Mutating an antibody Fv against a bacterial clan AA aspartic protease

A phenylalanine on a strand of this bacterial clan AA aspartic protease offers an antibody both an aromatic ring to pack against and a backbone to pair with. Hydrophobic strand residues and polar loops surround it. All structures and binding outcomes here are computed, not measured.

Target: MANKKANINLALDTGATATVISAKRLERLGYDLKNPEDEIYITTGSGLVFVPKVKIEKLTALGNTKENFLVVAHDLPPTVSVDGVLGLDFMRGHVLTVDFIQGFIELQ

Starting Fv: VH: EVKLEESGGGLVQAGGSMKLSCVASGFDISSYSINWVRQSPEKGLEWVAEIFPKDSPFATHYAESVKGRFSISRDDSRSTVYLQMNNLRAEDTGIYYCTRRSFKKPPRRDYWGQGTSVTVSS VL: DIVLTQSPASLAVSPGQRATISCRPSESLGGVGSLRINWFQQKPGQPPKLLIYAADNRGSGVPARFTGSGSGTDFSLNIHPMEEDDIAMYFCQQRYILPLTFGGGTKLEIK

The predicted pose of the binder on its target:
């Protein structure tokens, strides 16, 4: 397994059941998307598509770390400034607080 | 050895019905999607239907040309997948293969049966 | 539906020479979709056999003379050196989005 570290920008998406990271970013980090750990079906506007799932050694976000965490690899539109979405699979077992008055997000 | 074996083909009149079987050996069929693909000189290779593993939320899917007429099912205890074909048309004529999708575990292969011939006469 | 256009429909190649077959999807498959392009070989009276997966990876037991390449909207299968055992029909397939679709096929013959 590649042991590279990188900072990536993920949009928080409580409507996403799975965490998705840019396929291009995962390839640059050395993940093999041609021979993935698994594949998953996702529903899109174009229909049902098959996408790779890869195991990340560590994913740290909002002060929390998940080890051996499976993420979906998918293409992002070229106009999108983020590298993916942080989904419910990362947040399960925690309390998510979004404070629009004070301007903060916490995952406890 | 992974093996898929189709049976049940033959000659049938237009408007008739036929049921194909695909018997799997050498792997646990319950963990895999199974597809039917047909082949004819006019249309070449054409995907027909897929049945997902039993607890999948996307259990069955069909090509538009066969929706409402064909029904795919599985009996995991017999390691068998079926294709029930109703209201058959001349354009359904072809060789019907069952296949297993290849890419979850080594060896990375796509497994196809030998096929069963279906002829729909008018 | 993704339409896969193969060319040529028929190709005759002398032994030892290079055969090249093209597969063009009707729309770009992107990066992930390009990893879902497969090539199959089919000899008379036999089912199709996987030759190339993920655009450029050889399947188990496939000789090194078979190579795949391409991305997005332009994929190719290259056979070099051509051998008599390679006389067959060749099909590309996209396995990215349902319905799964195949190219129309290319008949490869010895010149």
């Amino acid at each position: 397994m590649a042991n590279k570290k990188a900072n990536i920008n993920l949009a928080l998406d409580t409507g996403a059941t799975a965490t998705v990271i840019s396929a291009k970013r995962l390839e640059r980090l050395g993940y093999d998307l041609k021979n993935p750990e698994d594949e998953i079906y996702i529903t899109t506007g174009s229909g049902l598509v098959f996408v790779p799932k890869v195991k990340i050694e560590k994913l740290t976000a909002l002060g929390n770390t998940k080890e051996n965490f499976l993420v979906v690899a998918h293409d992002l539109p070229p106009t999108v400034s983020v590298d993916g979405v942080l989904g419910l699979d990362f947040m399960r077992g925690h309390v998510l607080t979004v404070d629009f008055i004070q301007g903060f997000i916490e995952l406890q | 050895e992974v093996k898929l074996e189709e049976s049940g083909g033959g000659l049938v009149q237009a408007g008739g019905s036929m049921k194909l079987s695909c018997v799997a050996s050498g792997f646990d069929i319950s963990s895999y999607s199974i597809n039917w693909v047909r082949q004819s000189p006019e249309k070449g290779l054409e995907w027909v239907a897929e049945i997902f593993p039993k607890d999948s939320p996307f259990a069955t899917h069909y090509a538009e040309s066969v929706k409402g007429r064909f029904s795919i099912s599985r009996d995991d205890s017999r390691s068998t997948v079926y294709l029930q074909m109703n209201n058959l048309r001349a354009e359904d004529t072809g060789i019907y293969y069952c296949t297993r999708r290849s890419f979850k575990k080594p060896p990375r292969r796509d497994y196809w049966g030998q096929g069963t011939s279906v002829t729909v006469s008018s | 539906d993704i339409v896969l256009t193969q060319s040529p429909a028929s190709l005759a190649v002398s032994p030892g020479q290079r055969a090249t077959i093209s597969c063009r999807p009707s729309e770009s498959l992107g990066g992930v979709g390009s990893l879902r392009i497969n090539w199959f070989q089919q000899k008379p009276g036999q089912p199709p056999k996987l030759l190339i997966y993920a655009a450029d990876n050889r399947g188990s037991g496939v000789p090194a003379r078979f190579t795949g390449s391409g991305s997005g909207t332009d994929f190719s299968l290259n056979i070099h050196p051509m051998e008599e055992d390679d006389i067959a029909m060749y099909f590309c397939q996209q396995r990215y989005i349902l319905p799964l679709t195949f190219g129309g096929g290319t008949k490869l013959e010895i010149k």

HC and LC mark the antibody's heavy and light chains, each numbered sequentially rather than by an antibody scheme. Residues without a chain label belong to the target. The starting Fv is the first incumbent.

The first mutant is LC Tyr53→Asp + LC Tyr96→Gln + LC Leu98→Glu. Framework LC Tyr53 hydrogen-bonds to Asn35. In CDR-L3, LC Tyr96 rests on Val49 and His74 and pairs backbones with Phe50, while LC Leu98 contacts Leu48 and Phe50. The predicted loss is large. No reliable pose emerges, perhaps because polar side chains suit this hydrophobic strand poorly.

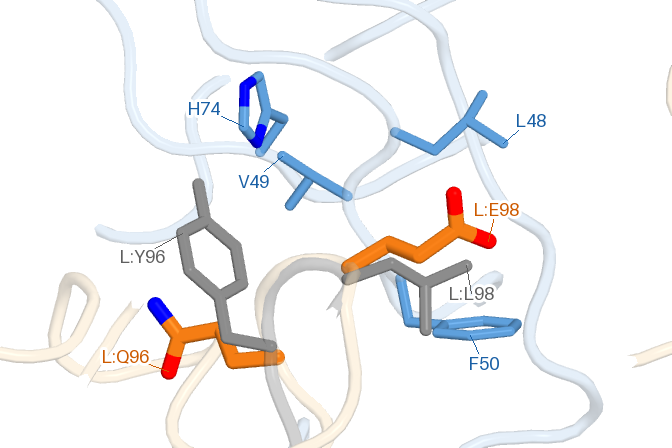
LC Tyr96→Gln + LC Leu98→Glu, with old side chains gray, new ones orange, and target Leu48, Val49, Phe50 and His74 blue. Throughout, dashed lines are the polar contacts of just the one model drawn; the text goes by what most predictions agree on, which may be fewer bonds.

LC Asp56→Ser replaces a CDR-L2 residue salt-bridged to Lys34. Predicted binding is essentially unchanged, and the incumbent stays. Serine hydrogen-bonds to the same lysine, suggesting that a neutral partner suffices.

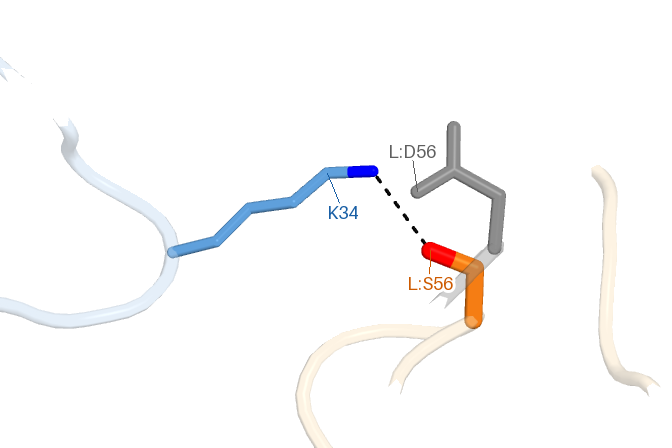
LC Asp56→Ser beside target Lys34.

Next is LC Gly33→Ser + LC Arg95→Pro + LC Tyr96→Ala. The CDR-L1 glycine grazes Asp75, the CDR-L3 arginine grazes Glu39 and Phe50, and the tyrosine covers Val49 and His74. This mutant underperforms badly in silico. Serine and proline make only marginal contact. Alanine keeps the backbone bond to Phe50 without the ring's packing, and LC Val32 loses its packing too, which together may explain the drop.

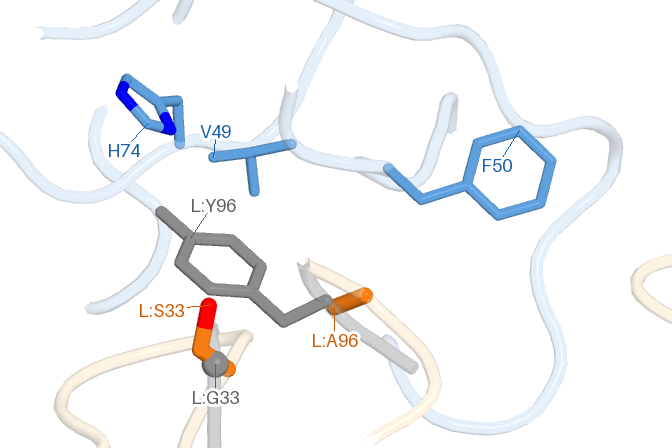
LC Tyr96→Ala + LC Gly33→Ser with target Val49, Phe50 and His74.

In CDR-L1, LC Arg36→Tyr changes a residue that salt-bridges Glu39 and hydrogen-bonds to the Phe50 backbone. It is predicted to strengthen binding and becomes the incumbent. The ring lies on Val51 and Pro52, and CDR-H3 picks up Glu39 and Phe50, although LC Val32 gives up some contacts. Covering nonpolar surface seems worth more here than the charge pair.

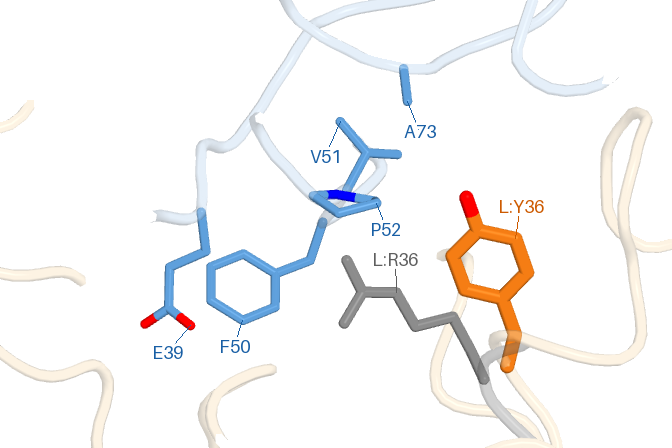
LC Arg36→Tyr among target Glu39, Phe50, Val51 and Pro52.

LC Gly30→Ser + LC Asn57→Arg + LC Ile97→Leu spans all three light-chain CDRs. The glycine has no lasting contact, the asparagine brushes Lys34, and the isoleucine sits against Ser46, Gly47 and Val49. The predicted effect is positive, so all three carry forward. Arginine salt-bridges Asp32 and leans on Lys34, leucine keeps the same partners, and serine just reaches Asp75. LC Val32 also regains Val51 and His74. No mutation can be credited alone.

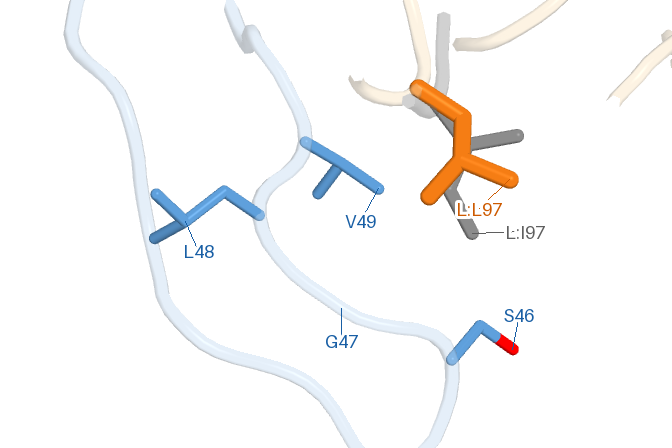
LC Ile97→Leu beside target Ser46, Gly47 and Val49.

In HC Arg101→Phe + HC Lys105→Arg + LC Leu98→Trp, the old CDR-H3 arginine lies against Phe50, the lysine salt-bridges Glu37, and the leucine touches Tyr41 and Leu48. A predicted gain makes this the incumbent. Phenylalanine has no persistent contact, the new arginine only skims Glu37, and tryptophan retains leucine's partners and backbone bond to Leu48. Its larger ring may cover that patch better, but the contacts do not settle the cause.

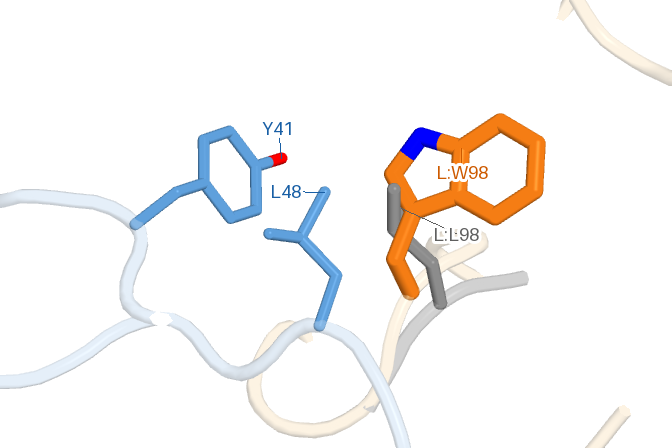
LC Leu98→Trp against target Tyr41 and Leu48.

LC Arg57→Asn reverts the residue that pairs with Asp32 while lying near the like-charged Lys34. The predicted effect is neutral, and arginine stays. Asparagine hydrogen-bonds to Lys34, and CDR-H3 adds contacts. The salt bridge looks dispensable, possibly because repulsion from Lys34 offsets it.

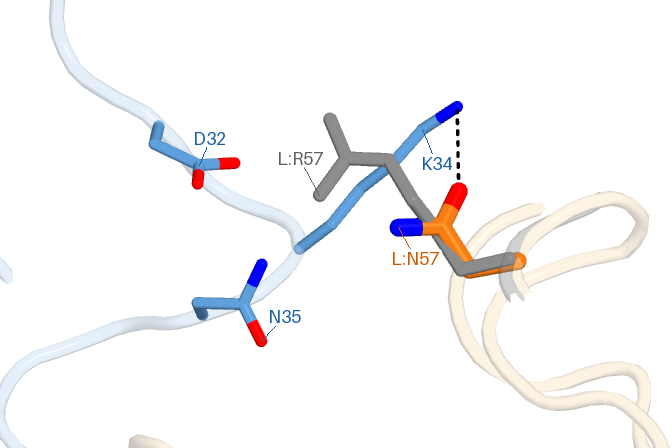
LC Arg57→Asn near target Asp32, Lys34 and Asn35.

HC Arg108→Thr + LC Tyr53→Ser + LC Tyr96→Leu alters both hydrogen-bond partners of Asn35, plus the tyrosine that contacts Val49 and now hydrogen-bonds to His74. By the model, it is far less likely to bind. It has no dependable pose, so the idea that shorter side chains miss their partners remains a guess.

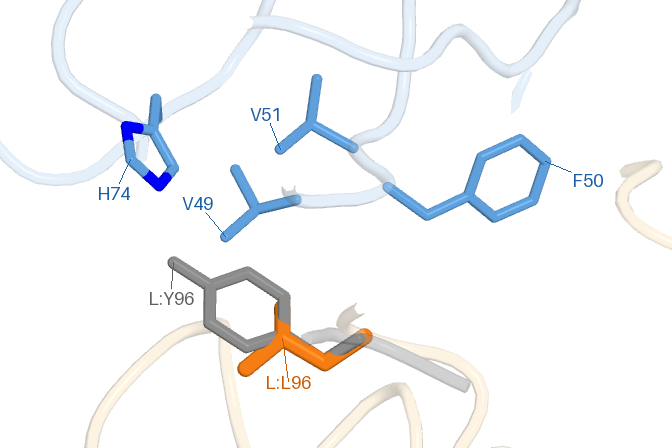
LC Tyr96→Leu, overlaid on the incumbent's pose, with target Val49, Phe50 and His74.

LC Arg95→Ser changes a CDR-L3 side chain that now rests on Phe50. The predicted effect is negative. Serine hardly reaches the ring, suggesting that arginine's length supplies useful packing.

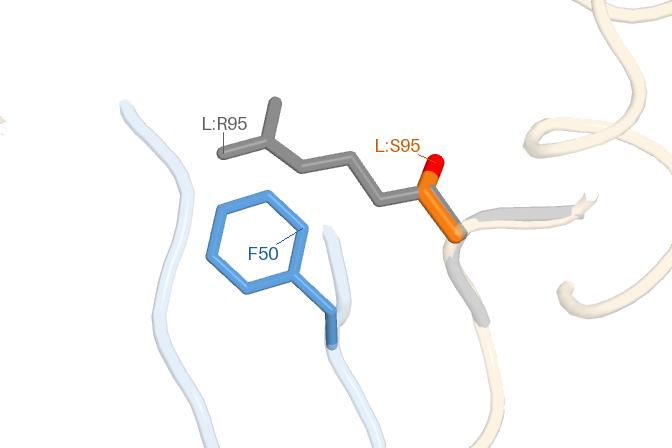
LC Arg95→Ser beside target Phe50.

Then comes HC Arg108→Lys + LC Val32→Gly + LC Tyr36→Arg. The arginine engages Asn35, the valine contacts Val51, Pro52, His74 and Asp75, and the tyrosine spans Glu39 and Phe50 through Pro52. Binding is predicted to weaken sharply. Lysine still bonds to Asn35 and LC Arg36 recovers its Glu39 salt bridge, but glycine keeps only a backbone bond to Asp75. Neither CDR-L1 position covers Val51 or Pro52, a likely cost given the earlier single mutation at LC position 36.

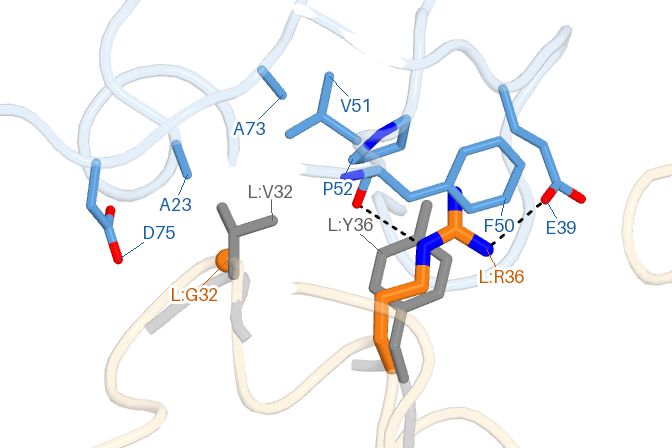
LC Tyr36→Arg + LC Val32→Gly with target Glu39, Val51, Pro52 and Asp75.

HC Arg108→His changes only the CDR-H3 partner of Asn35. It ties in silico, leaving the incumbent in place. Histidine makes just glancing contact, so this hydrogen bond appears to contribute little.

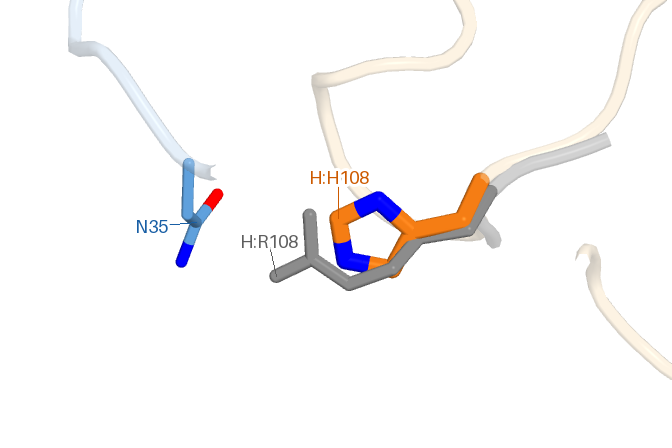
HC Arg108→His next to target Asn35.

LC Leu35→Gln + LC Arg57→Tyr + LC Tyr96→Gly replaces the CDR-L1 leucine on Leu33 and Lys34, the arginine paired with Asp32, and the tyrosine on Val49 and His74. A large predicted loss follows. The Fv cannot be placed with confidence, plausibly because two nonpolar contacts are removed at once.

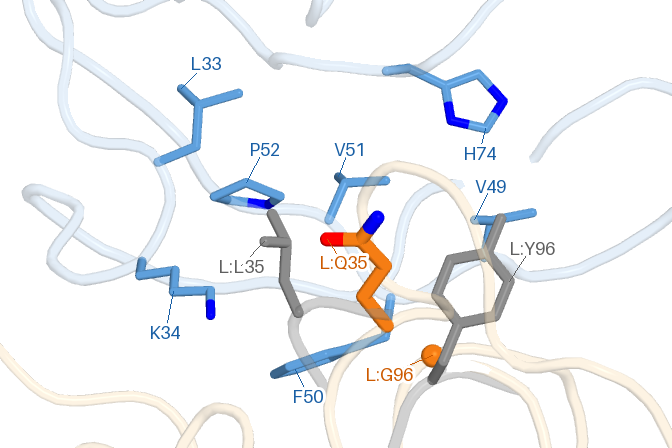
LC Tyr96→Gly + LC Leu35→Gln with target Leu33, Lys34, Val49 and His74.

HC Lys104→Glu + LC Val32→His + LC Tyr96→Leu involves a CDR-H3 lysine that touches Pro36 and salt-bridges Glu39, along with the valine and tyrosine that both meet His74. The predicted effect is strongly negative, with no trustworthy pose. Repulsion from Glu39, crowding by histidine and loss of the tyrosine ring could each contribute.

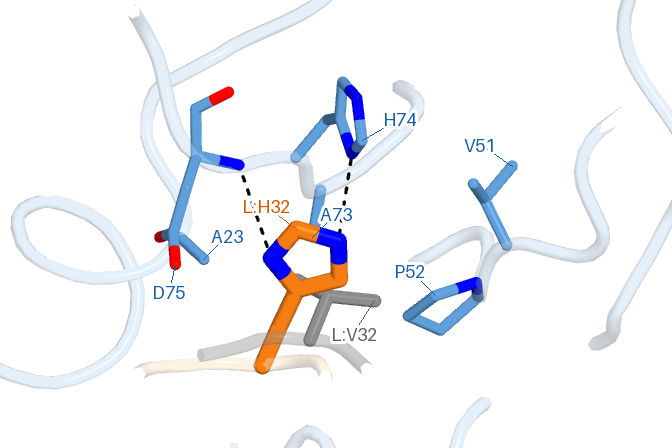
LC Val32→His among target Val51, Pro52, His74 and Asp75.

In HC Arg108→Tyr + LC Ser30→Glu + LC Tyr96→Pro, the old residues respectively bond to Asn35, brush Asp75, and engage Val49, Phe50 and His74. The mutant greatly underperforms in silico. The pose shifts, with the new tyrosine on Asn35 and glutamate making no stable contact. Proline retains only the Phe50 backbone bond, and LC Val32 sheds much of its packing, so lost nonpolar contact is again a likely cause.

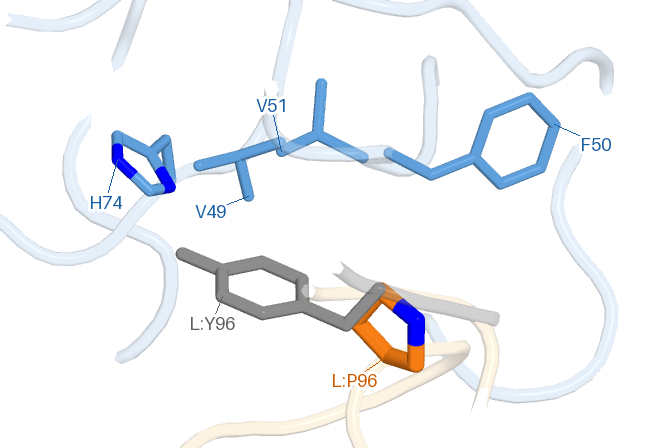
LC Tyr96→Pro near target Val49, Phe50 and His74.

HC Phe52→Met + LC Val32→Ile + LC Leu35→Ser changes the CDR-H2 ring on Tyr41, the valine by Val51 and His74, and the leucine on Leu33 and Lys34. The model makes it much less likely to bind. Methionine loses Tyr41, serine keeps only Lys34, and isoleucine trades Val51 and His74 for Leu33. These packing losses probably add up.

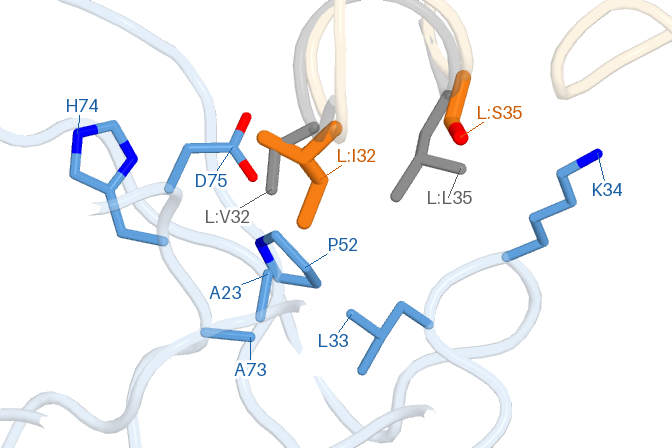
LC Val32→Ile + LC Leu35→Ser with target Leu33, Lys34, Pro52 and Asp75.

The best design overall carries HC Arg101→Phe + HC Lys105→Arg + LC Gly30→Ser + LC Arg36→Tyr + LC Asn57→Arg + LC Ile97→Leu + LC Leu98→Trp. It shows a large predicted gain over the start and a confidently modelled interface.

Final Fv: VH: EVKLEESGGGLVQAGGSMKLSCVASGFDISSYSINWVRQSPEKGLEWVAEIFPKDSPFATHYAESVKGRFSISRDDSRSTVYLQMNNLRAEDTGIYYCTRFSFKRPPRRDYWGQGTSVTVSS VL: DIVLTQSPASLAVSPGQRATISCRPSESLSGVGSLYINWFQQKPGQPPKLLIYAADRRGSGVPARFTGSGSGTDFSLNIHPMEEDDIAMYFCQQRYLWPLTFGGGTKLEIK

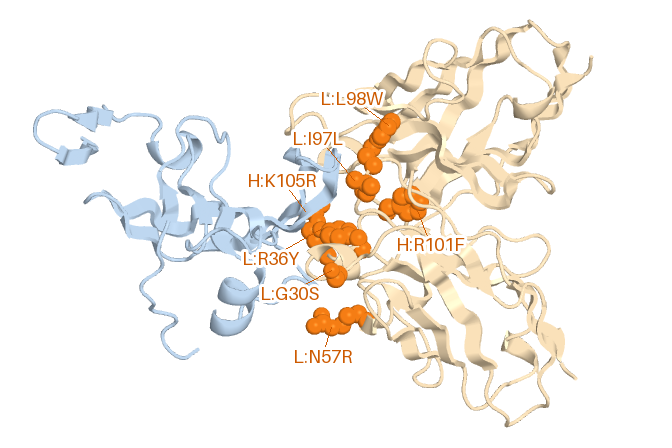
The final complex, with the target pale blue, the Fv pale orange, and side chains that differ from the start as orange spheres.

The predictions favor a binder that covers the strand from Leu48 to Pro52 while CDR-L3 pairs with its backbone. Single mutations support tyrosine over arginine at LC 36 and a long arginine over serine at LC 95. Combined mutations suggest keeping tyrosine at LC 96, since every mutant replacing it suffers a large predicted loss. They also point to a compact valine at LC 32, leucine at LC 35, and large hydrophobic side chains at LC 98 and HC 52 near Tyr41.

The polar rim looks more forgiving: LC 56, LC 57 and HC 108 each accept a different polar residue with little predicted change. The models disfavor combinations that shrink the packing residues or make them polar, even when backbone hydrogen bonds survive or a salt bridge is gained.